The target is a Bacteroidales protein annotated as containing a bacterial bifunctional deaminase-reductase C-terminal domain. Its sequence, which may cover only one domain, is: MAKIQLLAILSMDGCLADMKTEGRWWLRPDCHGISDIYNKATFELSPDYSMTTLIAEHEKQDDNTVYLIEATHQNADFINALLNMRIVDEIIIYTVPFIAGTGFFLFQKKLPISYWKLTEQKSMPGALRHIYRKVDVEDN

The starting design is a 65-residue helical minibinder: SLEAERRRLEQEIIQRYREQLTPRIEEVEAALGGDPVEAWEAIRRLRLQVSREAREELEAFRRSQ

Here is the predicted structure of the unmutated complex.
Amino acid sequence: MAKIQLLAILSMDGCLADMKTEGRWWLRPDCHGISDIYNKATFELSPDYSMTTLIAEHEKQDDNTVYLIEATHQNADFINALLNMRIVDEIIIYTVPFIAGTGFFLFQKKLPISYWKLTEQKSMPGALRHIYRKVDVEDN
Amino acid sequence: SLEAERRRLEQEIIQRYREQLTPRIEEVEAALGGDPVEAWEAIRRLRLQVSREAREELEAFRRSQ
């Protein structure tokens, strides 16, 4: 069964950390465990992938494929569509120490409520990492 | 088993693309080392390109089985 992982680097108040923020080297793939996340993924997912194809791959047995998508301003709508379809299996959040206020909120207000299990918490220089796994409500 | 061997061959395809990626990332970092934002964006585009190529080869392999 293909696994879909969401990686997000967020402010304390849930806004996308601007990649143009100077000196934020922890945003590089090879820092703070981000390179390990990318190395474990099979493919990087992009908005040009067919949603129908992704749903079909998510349902296949004996598929060990891991898709990773890192949240950006350009793919936020696609990510919210994935969340609305309930096919995101894991969310990896790096919380960085600022409050954006009127920034770009990753999780859109129209999303239905969903529940997640905290499976990992790790402190890093200038950031916290939390890993959440989708809670299976009923039939697996 | 046949299924275990197929999975092993698929992992070899995936691993080859991962090994090709490292020196290409280093090349981008060398070319753009004075601008970490531009380097990050270029590396991101490179990762997406390599991922697309890897998926296309893997799909072709699966069709040949």

The site is formed largely by loops. It centres on the target's stretch from Ala41 to Tyr49, which offers exposed backbone, the rings of Phe43 and Tyr49, and the acids Glu44 and Asp48. The target's Met19 and Pro29 form one flank, and its charged Glu57, Lys60 and Asp62 the other. The binder lays its second helix across this surface, with support from its first. All structures and effects on binding described here are computational predictions rather than measurements.

## Round 1: R47K and R55F

With the starting design as the current lead, two arginines in the binder's second helix are replaced: Arg47, which rests against target Tyr38, and Arg55, which lies on target Phe43 and Tyr49. Predicted binding is about the same, and neither mutation is kept. The binder shifts, so that Lys47 hydrogen-bonds to the backbone of target Tyr38 and Ala41, while Phe55 meets target Tyr49, Ser50, Thr53 and Leu54. Lost packing at binder Ile14, Ser51 and Leu58 may offset these gains.

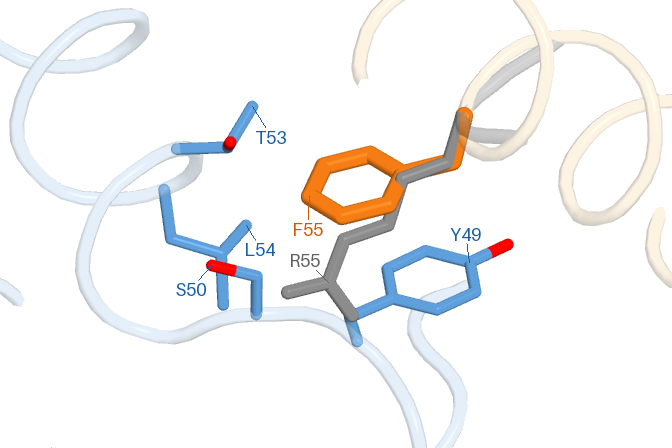
R55F near target Tyr49, Ser50, Thr53 and Leu54, with the old binder laid onto the new pose (old side chain gray, new orange, target residues blue). Here and below, any dashes link polar atoms that lie close in one sampled model; some don't hold up in repeat predictions, and the text doesn't count them.

## Round 2: W40E

Trp40, early in the binder's second helix, covers target Met19, Leu27 and Pro29. Glutamate in its place ranks about level with the current lead and is not adopted. It lies against target Arg24 and forms a salt bridge with target Arg28, which plausibly compensates for the lost hydrophobic contact.

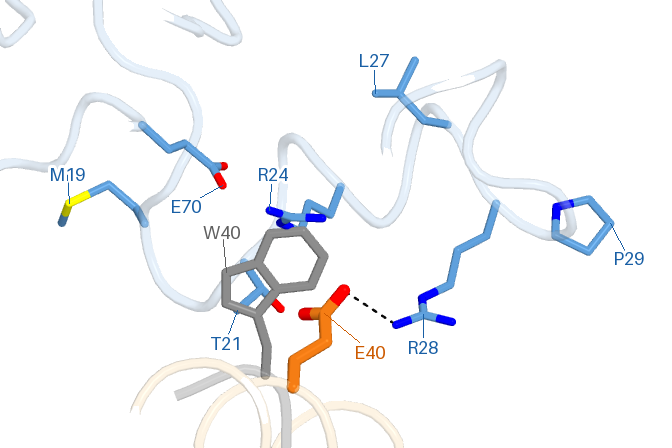
W40E among target Met19, Arg24, Leu27, Arg28 and Pro29.

## Round 3: P36F, V37E and R62K

These mutations lie at the two ends of the binder's second helix, where Pro36 has no stable partner, Val37 grazes target Met19 and Arg62 grazes target Asp63. Predicted binding is essentially unchanged, so the lead stands. Binder Glu37 forms salt bridges with target Lys20 and Arg24, and Phe36 brushes target Arg28. Binder Lys62, however, approaches target Lys60, and repulsion there may cancel any benefit.

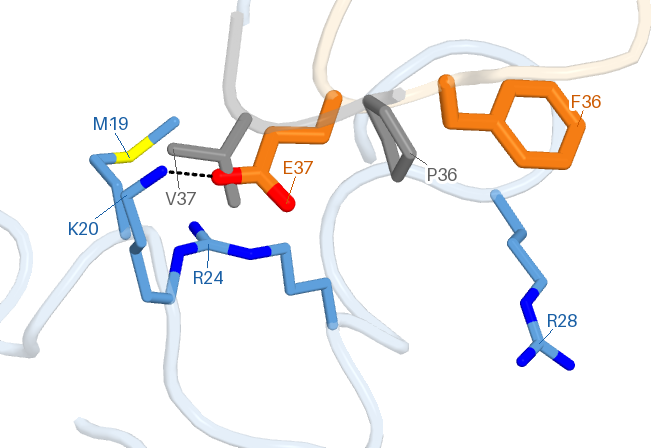
V37E and P36F beside target Met19, Lys20, Arg24 and Arg28.

## Round 4: E3D, R47F and L58D

Glu3, in the binder's first helix, makes no lasting contact; in the second, Arg47 touches target Tyr38 and Leu58 touches target Phe43. The variant underperforms in silico and is discarded. Its position on the target cannot be modelled reliably, so contacts do not reveal which mutation is responsible.

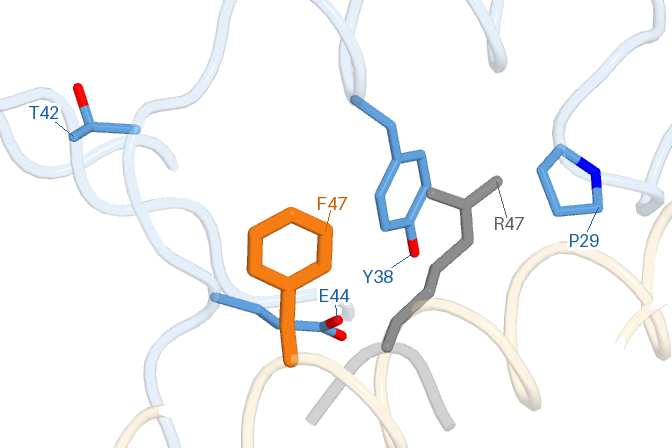
R47F laid onto the earlier design's pose, near target Pro29, Tyr38, Thr42 and Glu44.

## Round 5: L58D

Binder Leu58, the neighbour of target Phe43, now becomes aspartate on its own. The design ranks about the same, leaving the lead in place. Asp58 still touches that ring, although binder Trp40 loses target Pro29. The previous decline therefore probably involves R47F, E3D or the combination of mutations.

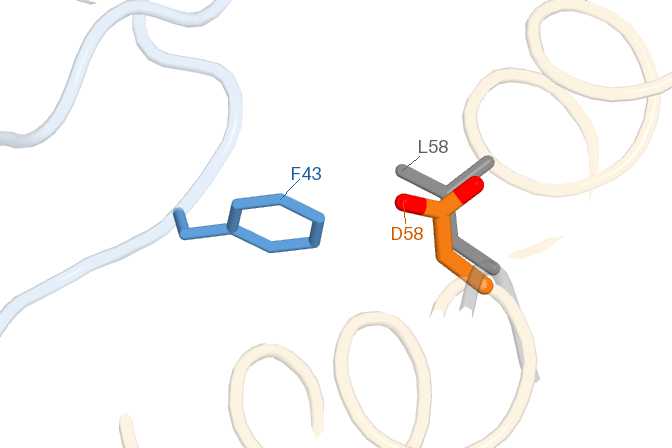
L58D next to target Phe43.

## Round 6: S51F

Ser51, midway along the binder's second helix, sits against target Glu44 and hydrogen-bonds to its backbone. Phenylalanine here is predicted to weaken binding and is rejected. No dependable complex emerges, but the ring cannot supply the hydroxyl's hydrogen bond and is probably too bulky for so close an approach.

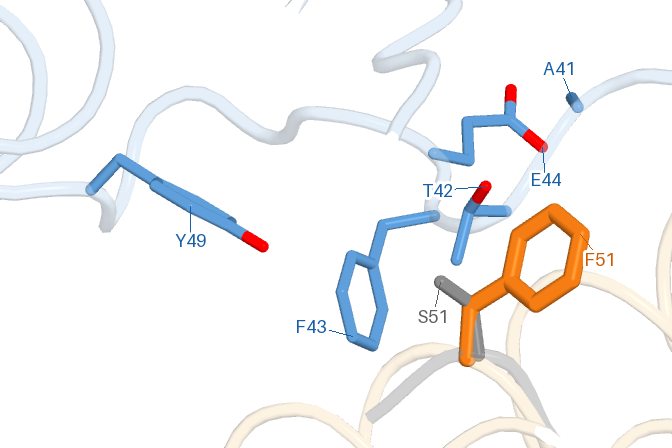
S51F with target Ala41, Thr42, Phe43, Glu44 and Tyr49.

## Round 7: V37E, W40E and R55F

Three earlier mutations are combined, replacing binder Val37 and Trp40 on the flank around target Met19, and binder Arg55 over target Phe43 and Tyr49. The variant performs on a par with the current lead in silico and is not retained. Phe55 contacts target Phe43, Tyr49, Glu57 and Tyr67, while neither glutamate forms its earlier salt bridges. Better central packing may be balancing a looser flank.

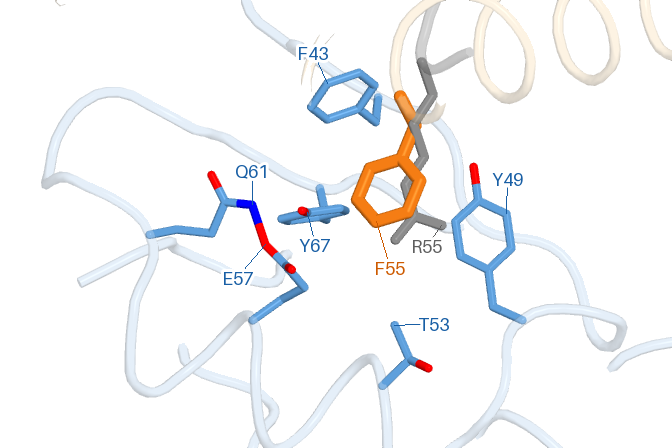
R55F among target Phe43, Tyr49, Glu57 and Tyr67.

## Round 8: V37I, R52V and R55G

In the lead, Val37 skims target Met19, Arg52 forms a salt bridge with target Asp48, and Arg55 covers target Phe43 and Tyr49. Predicted binding is weaker with these mutations, and they are dropped. The binder's placement is uncertain. Loss of the salt bridge, loss of cover over the rings and glycine's tendency to destabilise helices could each contribute.

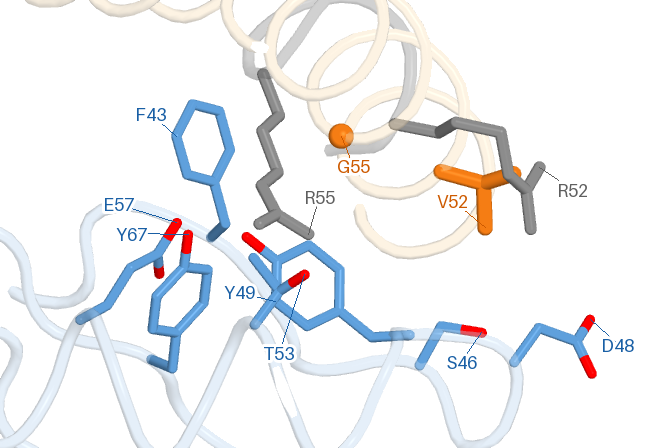
R55G and R52V near target Phe43, Asp48, Tyr49 and Tyr67.

## Round 9: R7K

Arg7, in the binder's first helix, forms a salt bridge with target Asp62. Lysine makes no appreciable difference to predicted binding, and the lead keeps its arginine. Lys7 only just reaches the aspartate, suggesting that this peripheral ion pair contributes little.

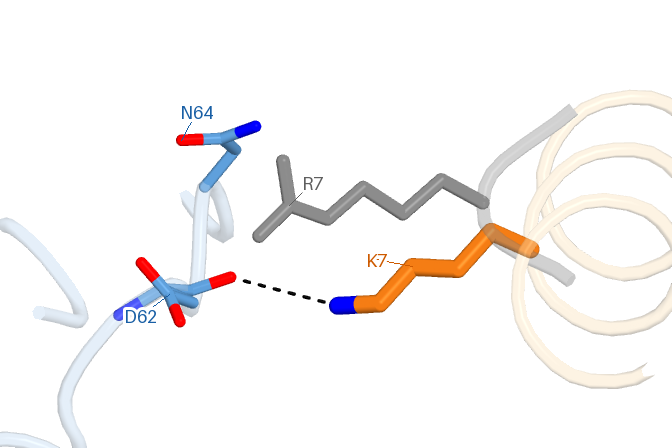
R7K beside target Asp62 and Asn64.

## Round 10: L48I, S51T and R55D

Along the binder's second helix, Leu48 and Ser51 both meet target Glu44, while Arg55 lies over target Phe43 and Tyr49. The triple mutant ranks worse and is set aside. With no trustworthy model of the complex, the cause is open. Two β-branched residues may strain the helix, and aspartate seems ill suited to an aromatic patch bordered by acids.

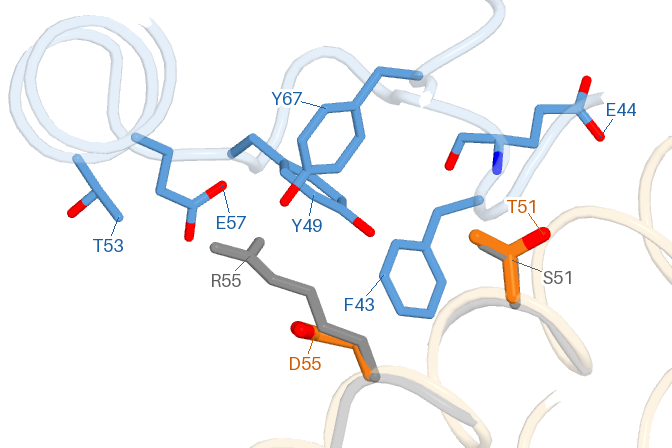
S51T and R55D laid onto the earlier design's pose, near target Phe43, Glu44, Tyr49 and Glu57.

## Round 11: Y17H and R55F

Tyr17, in the binder's first helix, has no consistent target contact, whereas binder Arg55 touches target Phe43 and Tyr49. Together the mutations are predicted to strengthen binding, and the variant becomes the current lead. Phe55 nestles among target Phe43, Tyr49, Thr53 and Tyr67, while binder Trp40 exchanges target Pro29 for Arg24. Aromatic packing is an attractive explanation, since His17 also lacks a partner. Yet R55F brings no net gain in rounds 1 and 7 and is not tested alone, so the credit belongs to the pair.

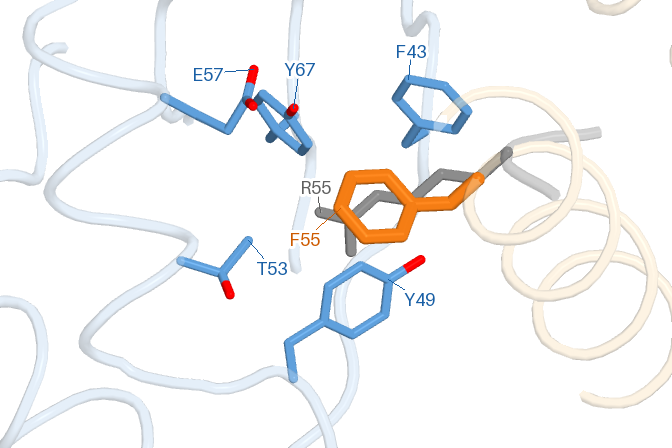
R55F surrounded by target Phe43, Tyr49, Thr53 and Tyr67.

## Round 12: S51F

This mutation recurs in the new lead, where Ser51 touches target Phe43 and Glu44 and keeps its hydrogen bond to the latter's backbone. Predicted binding is far weaker, so serine stays. Again the binder cannot be placed with assurance, consistent with a position that needs a small polar side chain.

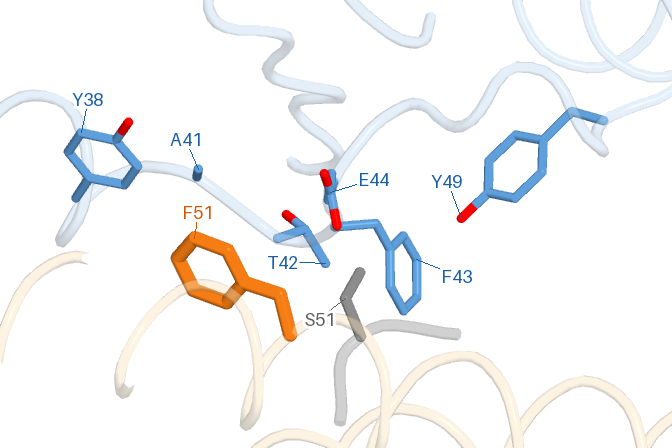
S51F near target Tyr38, Phe43, Glu44 and Tyr49.

## Round 13: E59M

Glu59, late in the binder's second helix, makes only glancing contact with target Thr53. The methionine variant outperforms the current lead in silico and replaces it. Met59 rests against target Glu57, binder Ser51 gains a hydrogen bond to target Tyr49, and binder Trp40 recovers target Pro29. Since Glu59 lies close to target Glu57 in the starting design, methionine probably relieves repulsion as well as adding packing.

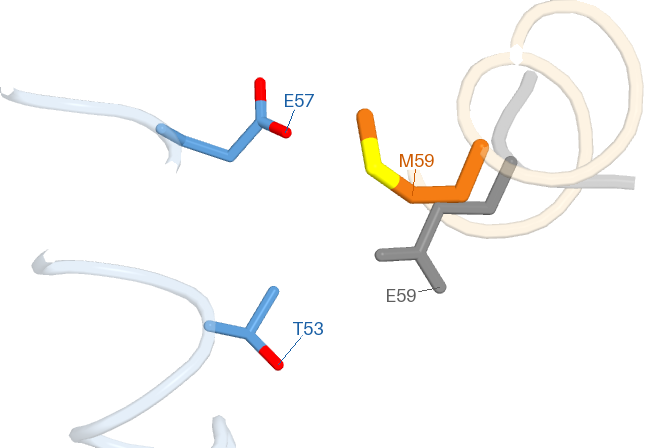
E59M beside target Thr53 and Glu57.

## Round 14: W40E

Glutamate again replaces binder Trp40, which now lies on target Met19 and Pro29. The design ranks far worse and is abandoned. Glu40 finds no lasting partner, whereas in round 2 it pairs with target Arg28. Uncompensated loss of packing may matter, but the salt bridge is also missing in round 7, so the cost appears to depend on the rest of the binder.

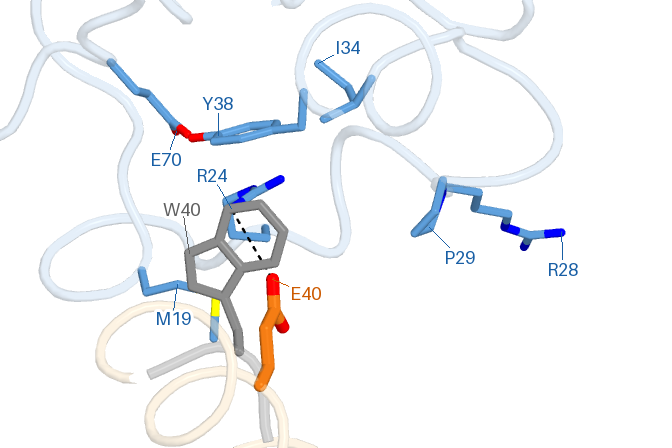
W40E with target Met19, Arg24, Arg28 and Pro29.

## Round 15: I14R and V37P

Ile14, in the binder's first helix, sits against target Thr42, and binder Val37 lightly touches target Met19. The pair is predicted to weaken binding greatly and is not carried forward. No reliable arrangement is found. Arginine may fit poorly where a compact hydrophobic group sits, and proline may disturb the start of the second helix; the two effects cannot be separated.

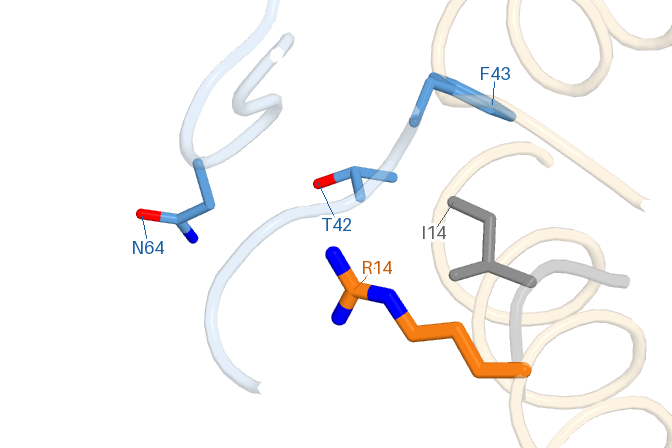
I14R laid onto the earlier design's pose, near target Thr42, Phe43 and Asn64.

## Round 16: R62F

In the current lead, Arg62 forms a salt bridge with target Glu57 while lying near target Lys60. Phenylalanine underperforms severely in silico and is rejected. The modelled complex is too uncertain to interpret, but losing the ion pair and putting a hydrophobic ring among charged residues are plausible causes.

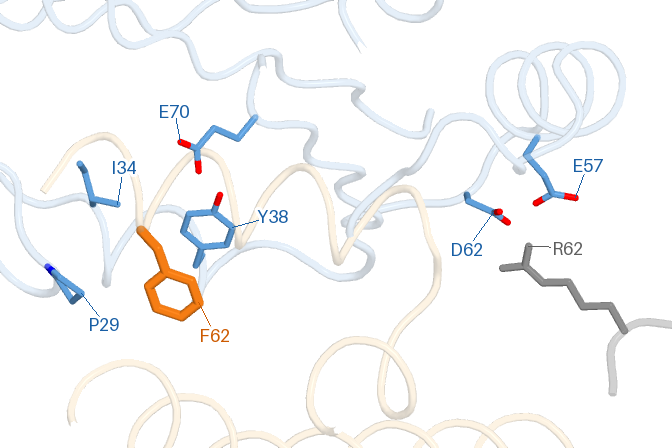
R62F laid onto the earlier design's pose, with target residues including Glu57 and Asp62.

## Round 17: I43K

Ile43, in the binder's second helix, makes no persistent contact with the target. With lysine here, predicted binding is stronger, and the variant becomes the current lead. Lys43 has no stable partner either, although binder Ser51 gains a backbone hydrogen bond to target Tyr49. Contacts at the mutated position do not explain the gain, which may be indirect.

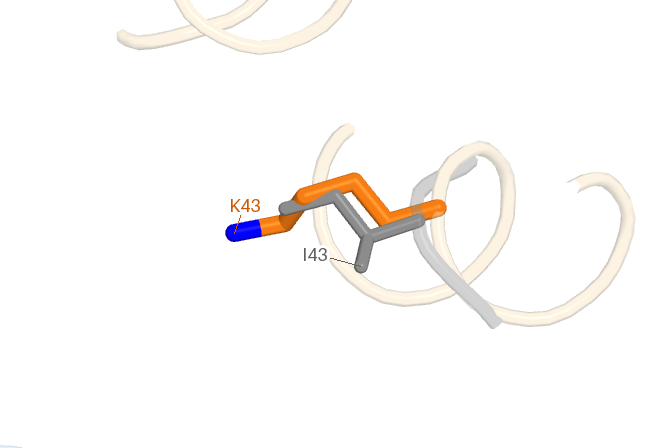
I43K, with no target residue near enough to be drawn.

## Round 18: P36F, R52F and R62K

In the binder, Pro36 grazes target Met19, and Arg52 lies against target Asp48 and Tyr49, holding the aspartate by a salt bridge and a hydrogen bond to its backbone. Binder Arg62 pairs with target Glu57 and Asp62, close to Lys60. The variant ranks better and takes over as lead. Phe52 preserves the packing without the polar bonds, Lys62 keeps the bridge to target Glu57, and Phe36 brushes target Pro29. A second ring beside target Tyr49 may help, but no single mutation can be credited.

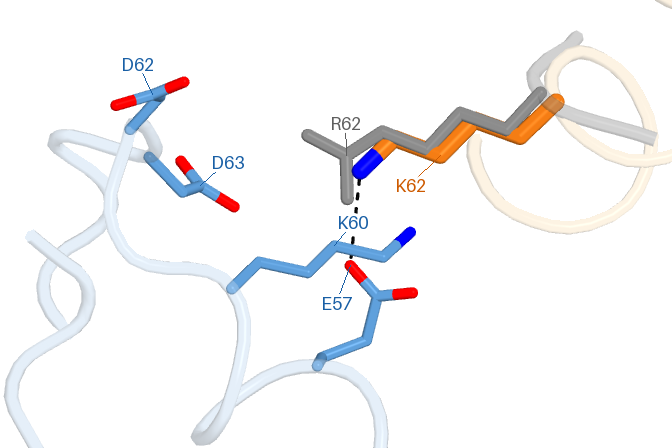
R62K among target Glu57, Lys60, Asp62 and Asp63.

## The final design and what the predictions favor

The best design carries Y17H, P36F, I43K, R52F, R55F, E59M and R62K. It ranks far better than the starting design, and its interface is modelled with confidence.

Its sequence is: SLEAERRRLEQEIIQRHREQLTPRIEEVEAALGGDFVEAWEAKRRLRLQVSFEAFEELMAFKRSQ

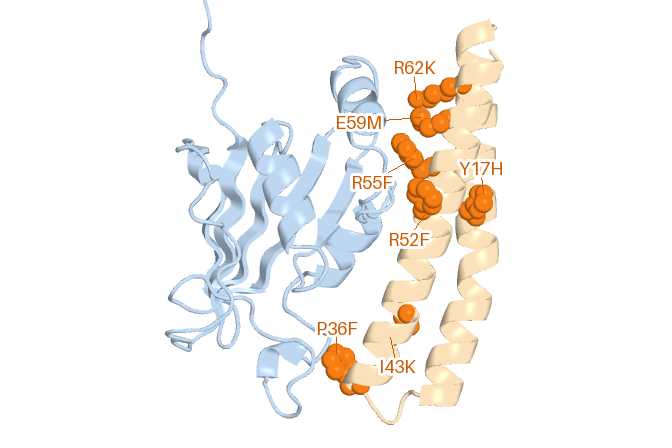
The final complex, with the target pale blue, the binder pale orange and side chains that differ from the start as orange spheres.

The predictions favor a helix that presents a largely nonpolar face to the target's aromatic centre. Binder Phe55 lies among target Phe43, Tyr49 and Tyr67, supported by binder Phe52, Ala54 and Leu58, although both phenylalanines enter alongside other mutations. Binder position 51 is best kept as serine, small enough to approach the backbone of target Glu44 and hydrogen-bond to it. Near target Glu57, the preference is for neutral methionine at binder position 59 and a positive side chain at 62.

Around this core, binder Val37 and Trp40 cover target Met19, binder Arg47 and Leu48 meet target Glu44, and binder Ile14 and Arg18 hold the target loop from Ala41 to Phe43. Binder positions 7 and 58 each tolerate the one substitution tested alone, and lysine is favored at binder position 43 despite lacking a steady contact.

The predictions argue most directly against phenylalanine at binder positions 51 and 62, and against glutamate at 59 or, once the centre is remodelled, at 40. Combined mutations also counsel caution with glycine or aspartate at 55, phenylalanine at 47, arginine at 14 and proline at 37. Variants that add salt bridges on the flank around target Met19 bring no net gain in predicted binding.